# Shaping an antibody against the TonB C-terminal domain

The antibody Fv studied here covers a largely helical surface, with adjoining loops, on the C-terminal region of a Chryseobacterium TonB protein. Charged and hydrophobic side chains lie side by side across this patch.

Target: MKNFIIFLGIFLNITTFGQQKEVKNENPKSISEVPNLAELRTKMKLDDVVTQADTAPEFPGGMEAFYRTFGEKMDVIEEKSRKINVRVYFIVEKNGFVRYVTALGENKKHLQAAETAIRRMFVRWKPAMINNEPVRFLYTFPLALKKY

Starting antibody: VH: DVQLQESGPSLVKPSQTLSLTCSVTGDSSYILGWSWIRKFPGNRLEYMGYVFITGSTTYNPSLKSRISITRDTSKNQYYLDLNSVTTEDTATYYCANSNFYYWGQGTLVTVSA VL: DIVLTQSPATLSVTPGNSVSLSCRASQSVNISLHWYQQKSHESPRLLIKFVSDSVSGIPSRFSGSGSGTDFTLSINSVETEDFGMYFCQQTQSRPHTFGGGTKLEIK

This is the structural model for those sequences.
């Protein structure tokens, strides 16, 4: 019998919650702690981008709704390898639109499916705020499905 | 490859809870969630709700007070509970994966005294 | 809720001819519009996803087009196995909704 343990960064802490401006998140503490930063800089503009803010960016319905929507938009991956192991990155711009959607990992079809899922949402976020001013915010999460 | 099978009662009395099981066979390791859909007499389809791989759920607001979707990942089974049924809940019930690529065979449930 | 209106309700066609089925949304669903076939006594089958994206195992005679609020499923050279019900579905807004269907029948 195959056992699957699913690791989704923010999902493992779904019992942890708080008010919007004090929302606990597992986003990197600073830009320098972003996984794969050197490669990421070749794919997106990170000028004046933060990974923490007074108010985190908000998807309509909250971040649980974001992850459920991601699951609905992601294509079925018919690769012989069933191990999904990617990290997704995107910037929530000051106007609430998502830009620079990037997935990194080993399997190109998994990367394309994950990036496409984000681009299929067509949703304007509430932007992140610092001192009541909108800021550019880099969000990242892992998508890893393991077999045992 | 992936196969889904609905099971449960075909007849339920009004005011009772309708409970159905979706059993999943084959390699579903790449499936991120599961949905329930029903088809009423007269060919109207209704999305009922969805459970993500973490157990997080989204329900059709028209059913929110009555519906519960749960799972047992060790059995690869997904459950629908619909409380306080009436004859208007008579329909064919389907389970499907999150992007509706795989569907079960459907099971007709009649609500009648 | 977003209402999807399909027309015509019934479409009679001789095998070999081509047809187009319409789905109109009450508000924009961007590209989150999908098409399903359901034959008698069968489960729905996904034909086209996200307006025009192909689905593995679906014959190439099925294609989709449109954007925003107006969408079309085209069947080039209808075959006898194509007769049945066709539904559109939007997944842009919750709850996800289906159209009322178009019955494709032999003329």
């Amino acid at each position: 019998m195959k056992n699957f343990i699913i690791f989704l960064g923010i999902f493992l802490n779904i019992t942890t919650f708080g008010q919007q401006k004090e929302v606990k998140n597992e986003n990197p503490k600073s830009i320098s702690e972003v996984p794969n930063l050197a490669e990421l800089r070749t794919k997106m503009k990170l000028d004046d981008v933060v990974t923490q803010a007074d108010t985190a960016p908000e998807f309509p319905g909250g971040m649980e709704a974001f992850y459920r929507t991601f699951g609905e938009k992601m294509d079925v991956i018919e690769e012989k390898s069933r191990k999904i192991n990617v990290r997704v990155y995107f910037i929530v711009e000051k106007n609430g639109f998502v830009r620079y959607v990037t997935a990194l990992g080993e399997n190109k079809k998994h990367l394309q499916a994950a990036e496409t899922a984000i681009r299929r949402m067509f949703v304007r976020w509430k932007p992140a705020m610092i001192n009541n001013e909108p800021v550019r915010f880099l969000y990242t999460f892992p998508l890893a499905l393991k077999k045992y | 490859d992936v196969q889904l099978q609905e099971s449960g009662p075909s007849l339920v009395k009004p005011s009772q809870t309708l409970s159905l099981t979706c059993s999943v066979t084959g390699d579903s390791s790449y499936i991120l969630g599961w949905s329930w859909i029903r088809k009423f007499p007269g060919n109207r389809l209704e999305y009922m709700g969805y459970v993500f791989i973490t157990g997080s759920t989204t329900y059709n607001p028209s059913l929110k007070s009555r519906i519960s979707i749960t799972r047992d990942t060790s059995k690869n089974q997904y459950y629908l509970d619909l409380n306080s049924v009436t004859t208007e809940d008579t329909a064919t019930y389907y389970c499907a994966n999150s992007n509706f690529y795989y569907w079960g065979q459907g099971t007709l449930v009649t609500v009648s005294a | 809720d977003i209402v999807l209106t399909q027309s015509p309700a019934t479409l009679s066609v001789t095998p070999g001819n081509s047809v187009s089925l319409s789905c109109r949304a009450s508000q924009s669903v961007n590209i989150s519009l999908h098409w399903y076939q359901q034959k008698s006594h069968e489960s729905p089958r996904l034909l086209i996803k996200f307006v025009s994206d192909s689905v593995s195992g679906i014959p190439s005679r099925f294609s989709g087009s449109g954007s925003g609020t107006d969408f079309t499923l085209s069947i080039n050279s209808v075959e006898t196995e194509d007769f049945g019900m066709y539904f559109c579905q939007q997944t842009q807004s919750r709850p996800h909704t289906f159209g009322g269907g178009t019955k494709l029948e032999i003329k």

All structures and binding outcomes here are computational estimates, and none has been measured. Each variant is made from, and compared with, the best design so far, called the template. Antibody residues are marked heavy or light, and numbering runs sequentially along each chain.

## Light CDR3 and the heavy loops along the target helix

Q: Light R94 hydrogen-bonds to target T69 and pairs with E72, but sits near the like-charged R68. With R to I at position 94, would you predict a stronger or weaker binder?

A: Neither; it is comparable, and the template stays. Isoleucine finds no steady partner, and light H96 leaves target E72. Relief from repulsion may offset the lost bonds.

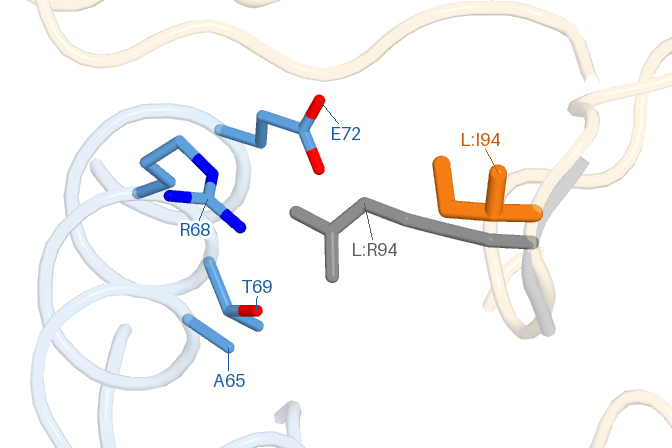
R to I at light 94 beside target R68, T69 and E72, with the old side chain gray, the new one orange and target residues blue. In every panel, a dashed line is a polar contact in that particular model; only those that persist from model to model count as bonds in the text.

Q: Heavy I53 grazes target L145, while heavy S98 and N99 hydrogen-bond to the backbone of target G71 and M74. How would I to M at position 53, S to R at 98 and N to D at 99 change engagement?

A: They greatly weaken predicted engagement, and no reliable binding arrangement emerges. Disrupted backbone bonds are plausible, but no single swap can be blamed.

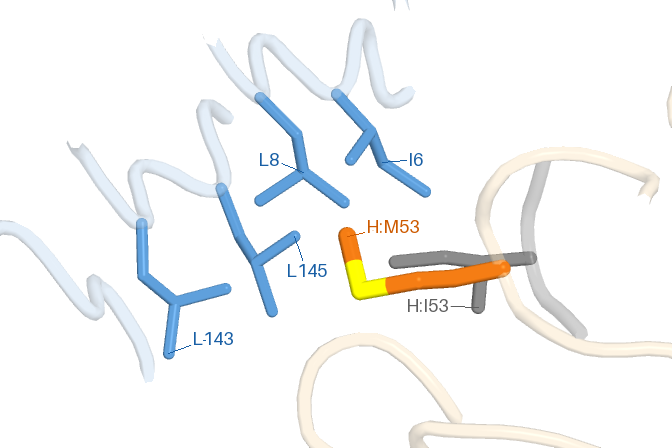
I to M at heavy 53, overlaid on the template's pose near target I6, L8 and L145.

Q: Heavy S56 rests against target R68 and hydrogen-bonds to it. Any binding penalty from S to T at position 56?

A: Yes, a large predicted penalty, with no dependable placement of the antibody. Threonine keeps the hydroxyl, so its extra methyl may disturb a close fit.

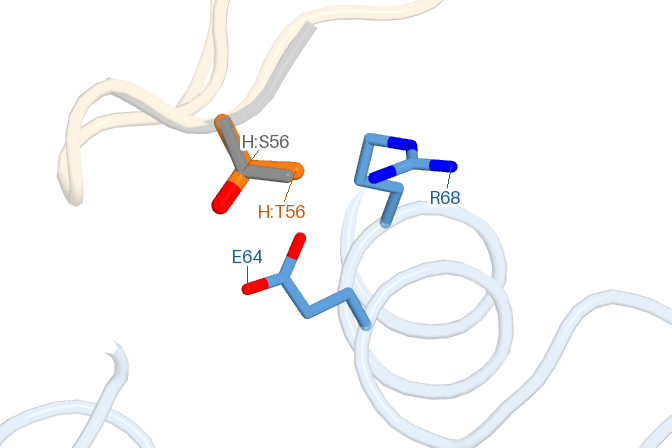
S to T at heavy 56, overlaid on the template's pose near target E64 and R68.

Q: Heavy F52 lies against target F11, Y67, R68 and G71. In which direction does F to Y at position 52 push binding?

A: Sharply downward in the prediction, and the docking becomes uncertain. The added hydroxyl may lack room or a partner against the helix.

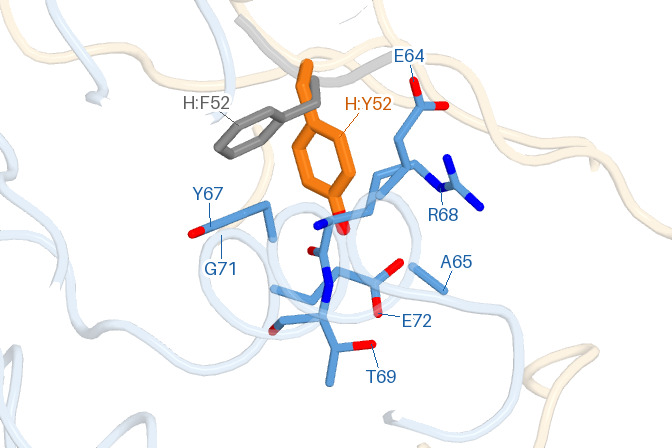
F to Y at heavy 52, overlaid on the template's pose near target Y67, R68 and G71.

Q: Heavy T58 also hydrogen-bonds to target R68. Would T to Y at position 58 make a stronger or weaker binder?

A: A much weaker one is predicted, without a trustworthy complex. The ring probably carries its hydroxyl too far out to replace threonine's.

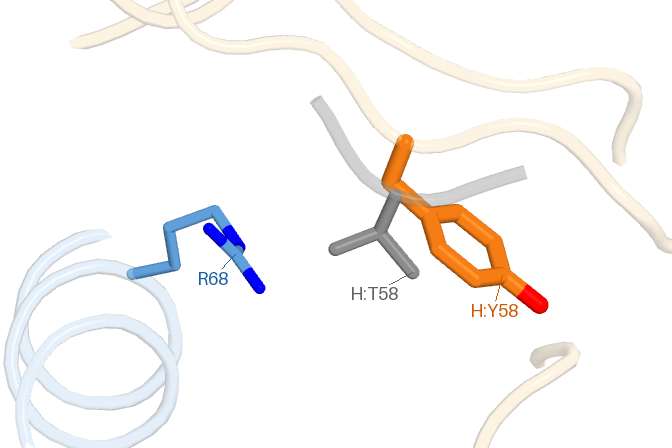
T to Y at heavy 58 beside target R68.

## The CDR1 loops

Q: Light N30 touches target F122. How would N to Y at position 30 change engagement?

A: It strengthens predicted engagement, and this variant becomes the template. Tyrosine also meets target F122, probably offering that ring a broader nonpolar face. The gain comes although heavy D27 loses its salt bridge to target K147.

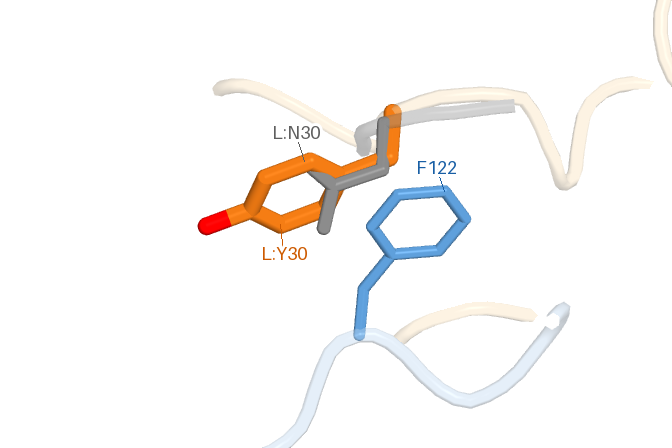
N to Y at light 30 beside target F122.

Q: Heavy I31 only brushes target V76. Any penalty from I to L at position 31?

A: None predicted, and no bonus either, so isoleucine stays. Leucine settles against target V76 while heavy Y102 loses that contact, suggesting an even trade.

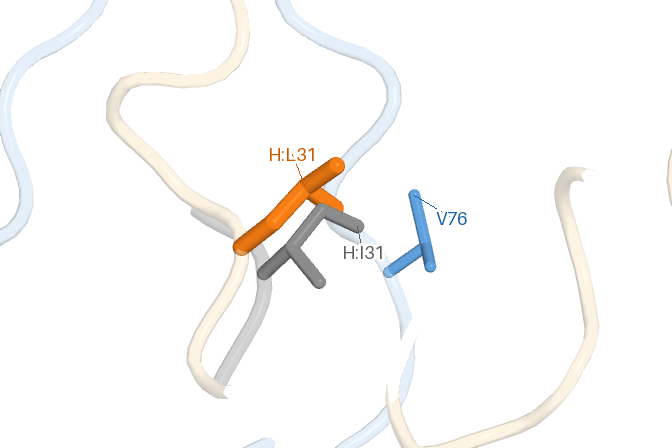
I to L at heavy 31 beside target V76.

## The CDR2 loops and their neighbors

Q: Heavy I53 skims target L145, light F50 lies against target K73 and R120, and light R94 bonds to target T69 and E72. Which way do I to F at heavy 53, F to E at light 50 and R to Q at light 94 push binding?

A: Far downward, as modelled. Heavy F53 reaches target I6 and L145, light E50 pairs with target R120 but leaves K73, and light Q94 hydrogen-bonds to target E72. Heavy Y50 loses its bond to the target R68 backbone. The central losses may outweigh the new contacts, though the swaps' effects cannot be separated.

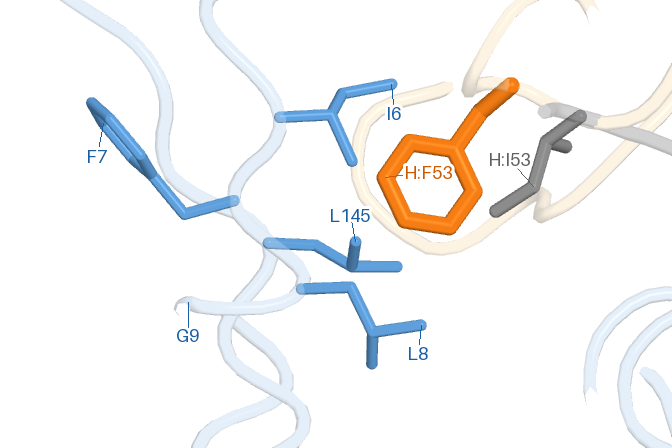
I to F at heavy 53 near target I6, F7 and L145.

Q: Heavy Y30 touches target V76 and E78, heavy S56 bonds to target E64 and R68, and heavy S98 to the target G71 backbone. With Y to H at position 30, S to T at 56 and S to V at 98, is the binder stronger or weaker?

A: Far weaker, by prediction. Heavy H30 and V98 make only glancing contact, heavy T56 keeps target E64 but loses R68, and heavy L32 leaves target F70 and M74. Valine lacks serine's bonding hydroxyl, although the swap at 56, already damaging alone, could suffice.

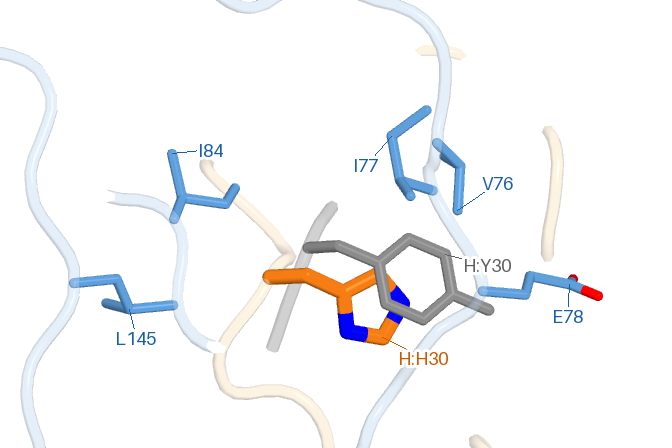
Y to H at heavy 30 near target V76, I77, E78 and L145.

Q: Heavy T54 has no steady target partner. How would T to K at position 54 change engagement?

A: It severely weakens computed engagement, leaving no convincing placement. The contacts do not explain why.

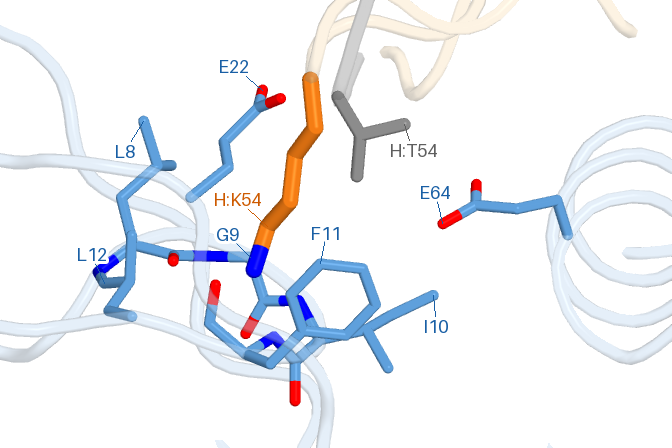
T to K at heavy 54, overlaid on the template's pose near target L8, F11 and E64.

Q: Heavy S29 grazes target L145, heavy N99 bonds to the target M74 backbone, and light Y30 meets target F122. Any penalty from S to K at heavy 29, N to R at heavy 99 and Y to H at light 30?

A: Yes, a large one is predicted. Heavy K29 makes only faint contacts, heavy R99 lies across target E72, M74 and V76 without the backbone bond, and light H30 retains target F122. The antibody shifts, and heavy L32 leaves target F70. The longer side chains may not fit the original seating.

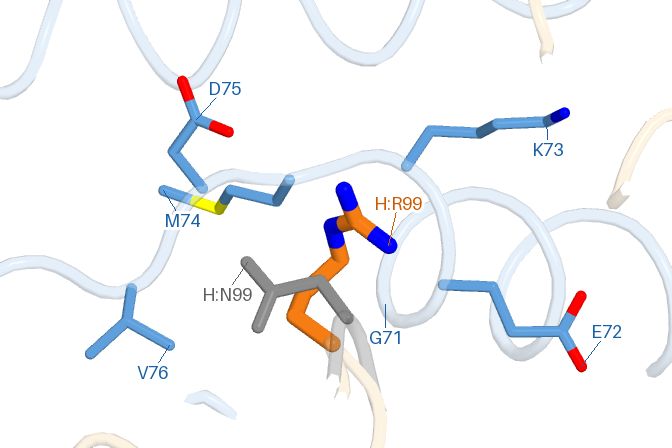
N to R at heavy 99 near target E72, M74 and V76.

## Around target K73 and R120

Q: Light S32 hydrogen-bonds to target K73. In which direction does S to Q at position 32 push binding?

A: Steeply downward in the model. Glutamine keeps that bond and adds one to the target R120 backbone, but heavy Y50 and light Q92 lose their bonds to the backbone of target R68 and M121. Its length may nudge the interface out of register.

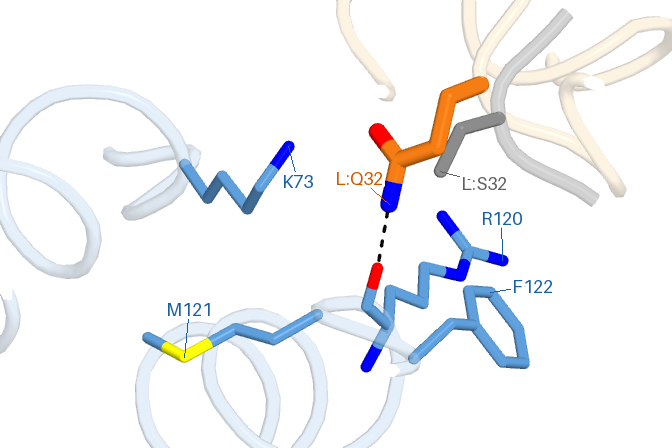
S to Q at light 32 near target K73, R120 and M121.

Q: Starting from the same serine and its bond to target K73, would S to N at light position 32 make a stronger or weaker binder?

A: Stronger, by prediction, and it becomes the template. Asparagine also bonds to target K73 and the R120 backbone, yet preserves the bonds lost with glutamine, probably because it is one carbon shorter. Light T91 regains a bond to target K73. Heavy Y30 leaves target E78 and now lies by R82, K83 and I84.

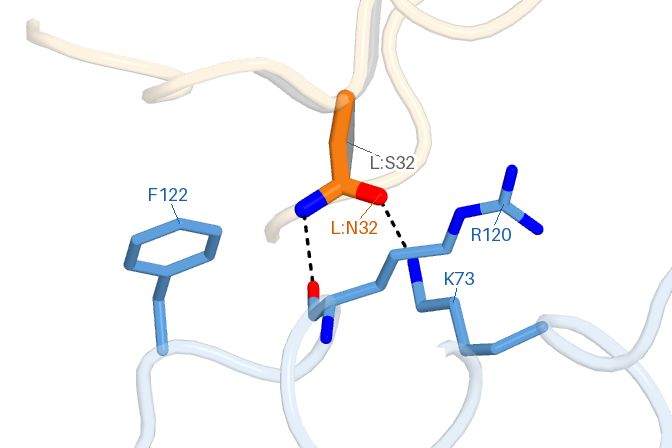
S to N at light 32 near target K73, R120 and F122.

## Heavy CDR1 and the light-chain flank

Q: Heavy Y30 bonds to the backbone of target R82 and K83, light Y30 meets target F122, and light N32 bridges target K73 and R120. How would Y to F at heavy 30, Y to G at light 30 and N to S at light 32 change engagement?

A: They greatly weaken predicted engagement. Heavy F30 finds a patch including target I84 and L145, but light G30 has no steady contact and light S32 keeps only target K73. Removing both earlier gains is the likely cause, though it is not isolated here.

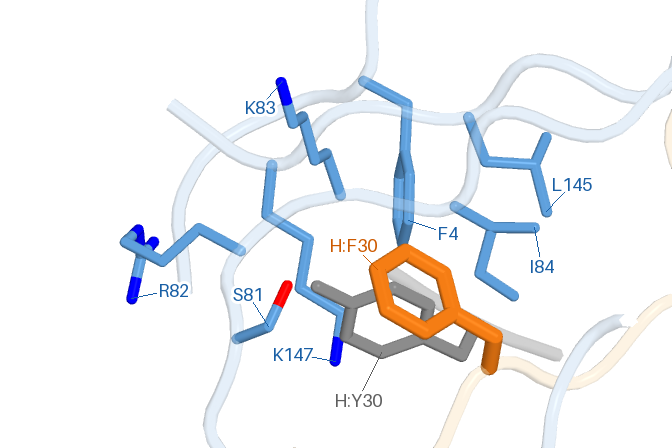
Y to F at heavy 30 near target K83, I84, L145 and K147.

Q: Heavy S29 touches target K147, heavy Y30 lies along target R82 to I84, and light D53 pairs with target R120. Any penalty from S to P at heavy 29, Y to F at heavy 30 and D to E at light 53?

A: None; it is a predicted bonus, and all three swaps are kept. Heavy P29 meets target V76, heavy F30 spreads over target R82 to I84 and L145 to K147, and the heavy S28 backbone bonds to target K147. Light E53 keeps the salt bridge despite nearing the like-charged target D75, while light F50 leaves target K73. Proline may stiffen the loop and help seat the ring, but the credit belongs to the combination.

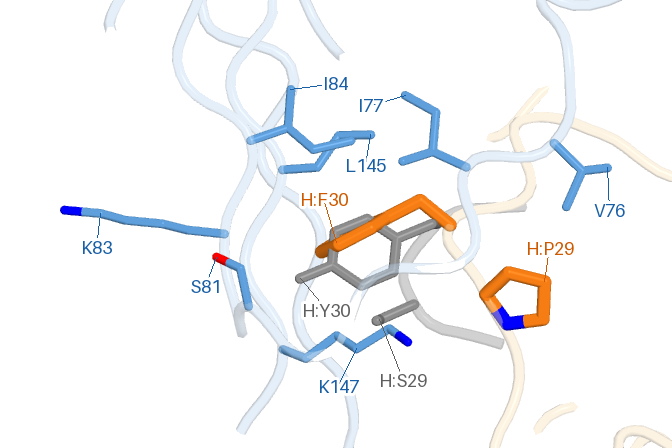
Y to F at heavy 30 and S to P at heavy 29 near target V76, I84, L145 and K147.

## The whole interface

The best design carries heavy P29 and F30 with light Y30, N32 and E53, and is predicted to bind far better than the starting antibody.

Final antibody: VH: DVQLQESGPSLVKPSQTLSLTCSVTGDSPFILGWSWIRKFPGNRLEYMGYVFITGSTTYNPSLKSRISITRDTSKNQYYLDLNSVTTEDTATYYCANSNFYYWGQGTLVTVSA VL: DIVLTQSPATLSVTPGNSVSLSCRASQSVYINLHWYQQKSHESPRLLIKFVSESVSGIPSRFSGSGSGTDFTLSINSVETEDFGMYFCQQTQSRPHTFGGGTKLEIK

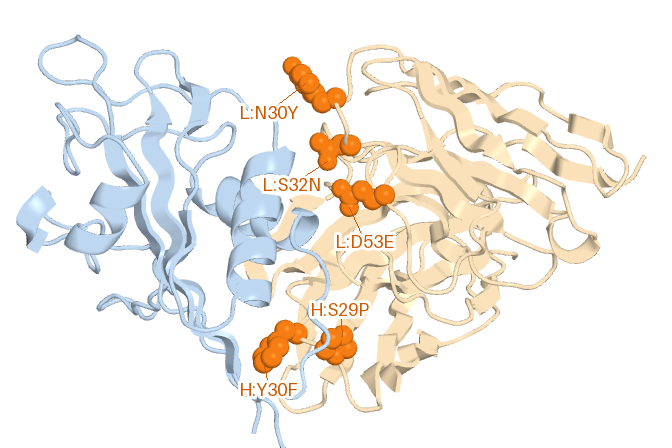
The final complex, with the target pale blue, the antibody pale orange and side chains that differ from the start as orange spheres.

Along the target helix from Y67 to E72, the predictions favor keeping the close fit: nonpolar heavy L32 and F52, aromatic heavy Y50, and the small hydroxyl side chains of heavy S56, T58 and probably S98.

On one flank, they favor tyrosine at light 30 against target F122, and a short amide at light 32 linking target K73 to the R120 backbone. On the other, they favor proline and phenylalanine at heavy 29 and 30, against target V76, I84 and L145, in combination with glutamate at light 53 facing target R120. Light 94 and heavy 31 each tolerate a swap without benefit.

The predictions argue against added bulk at heavy 52, 54, 56 and 58, a longer amide at light 32 and, less certainly, arginine at heavy 98 or 99. New contacts seem to help most when the backbone bonds and packing along the central helix survive.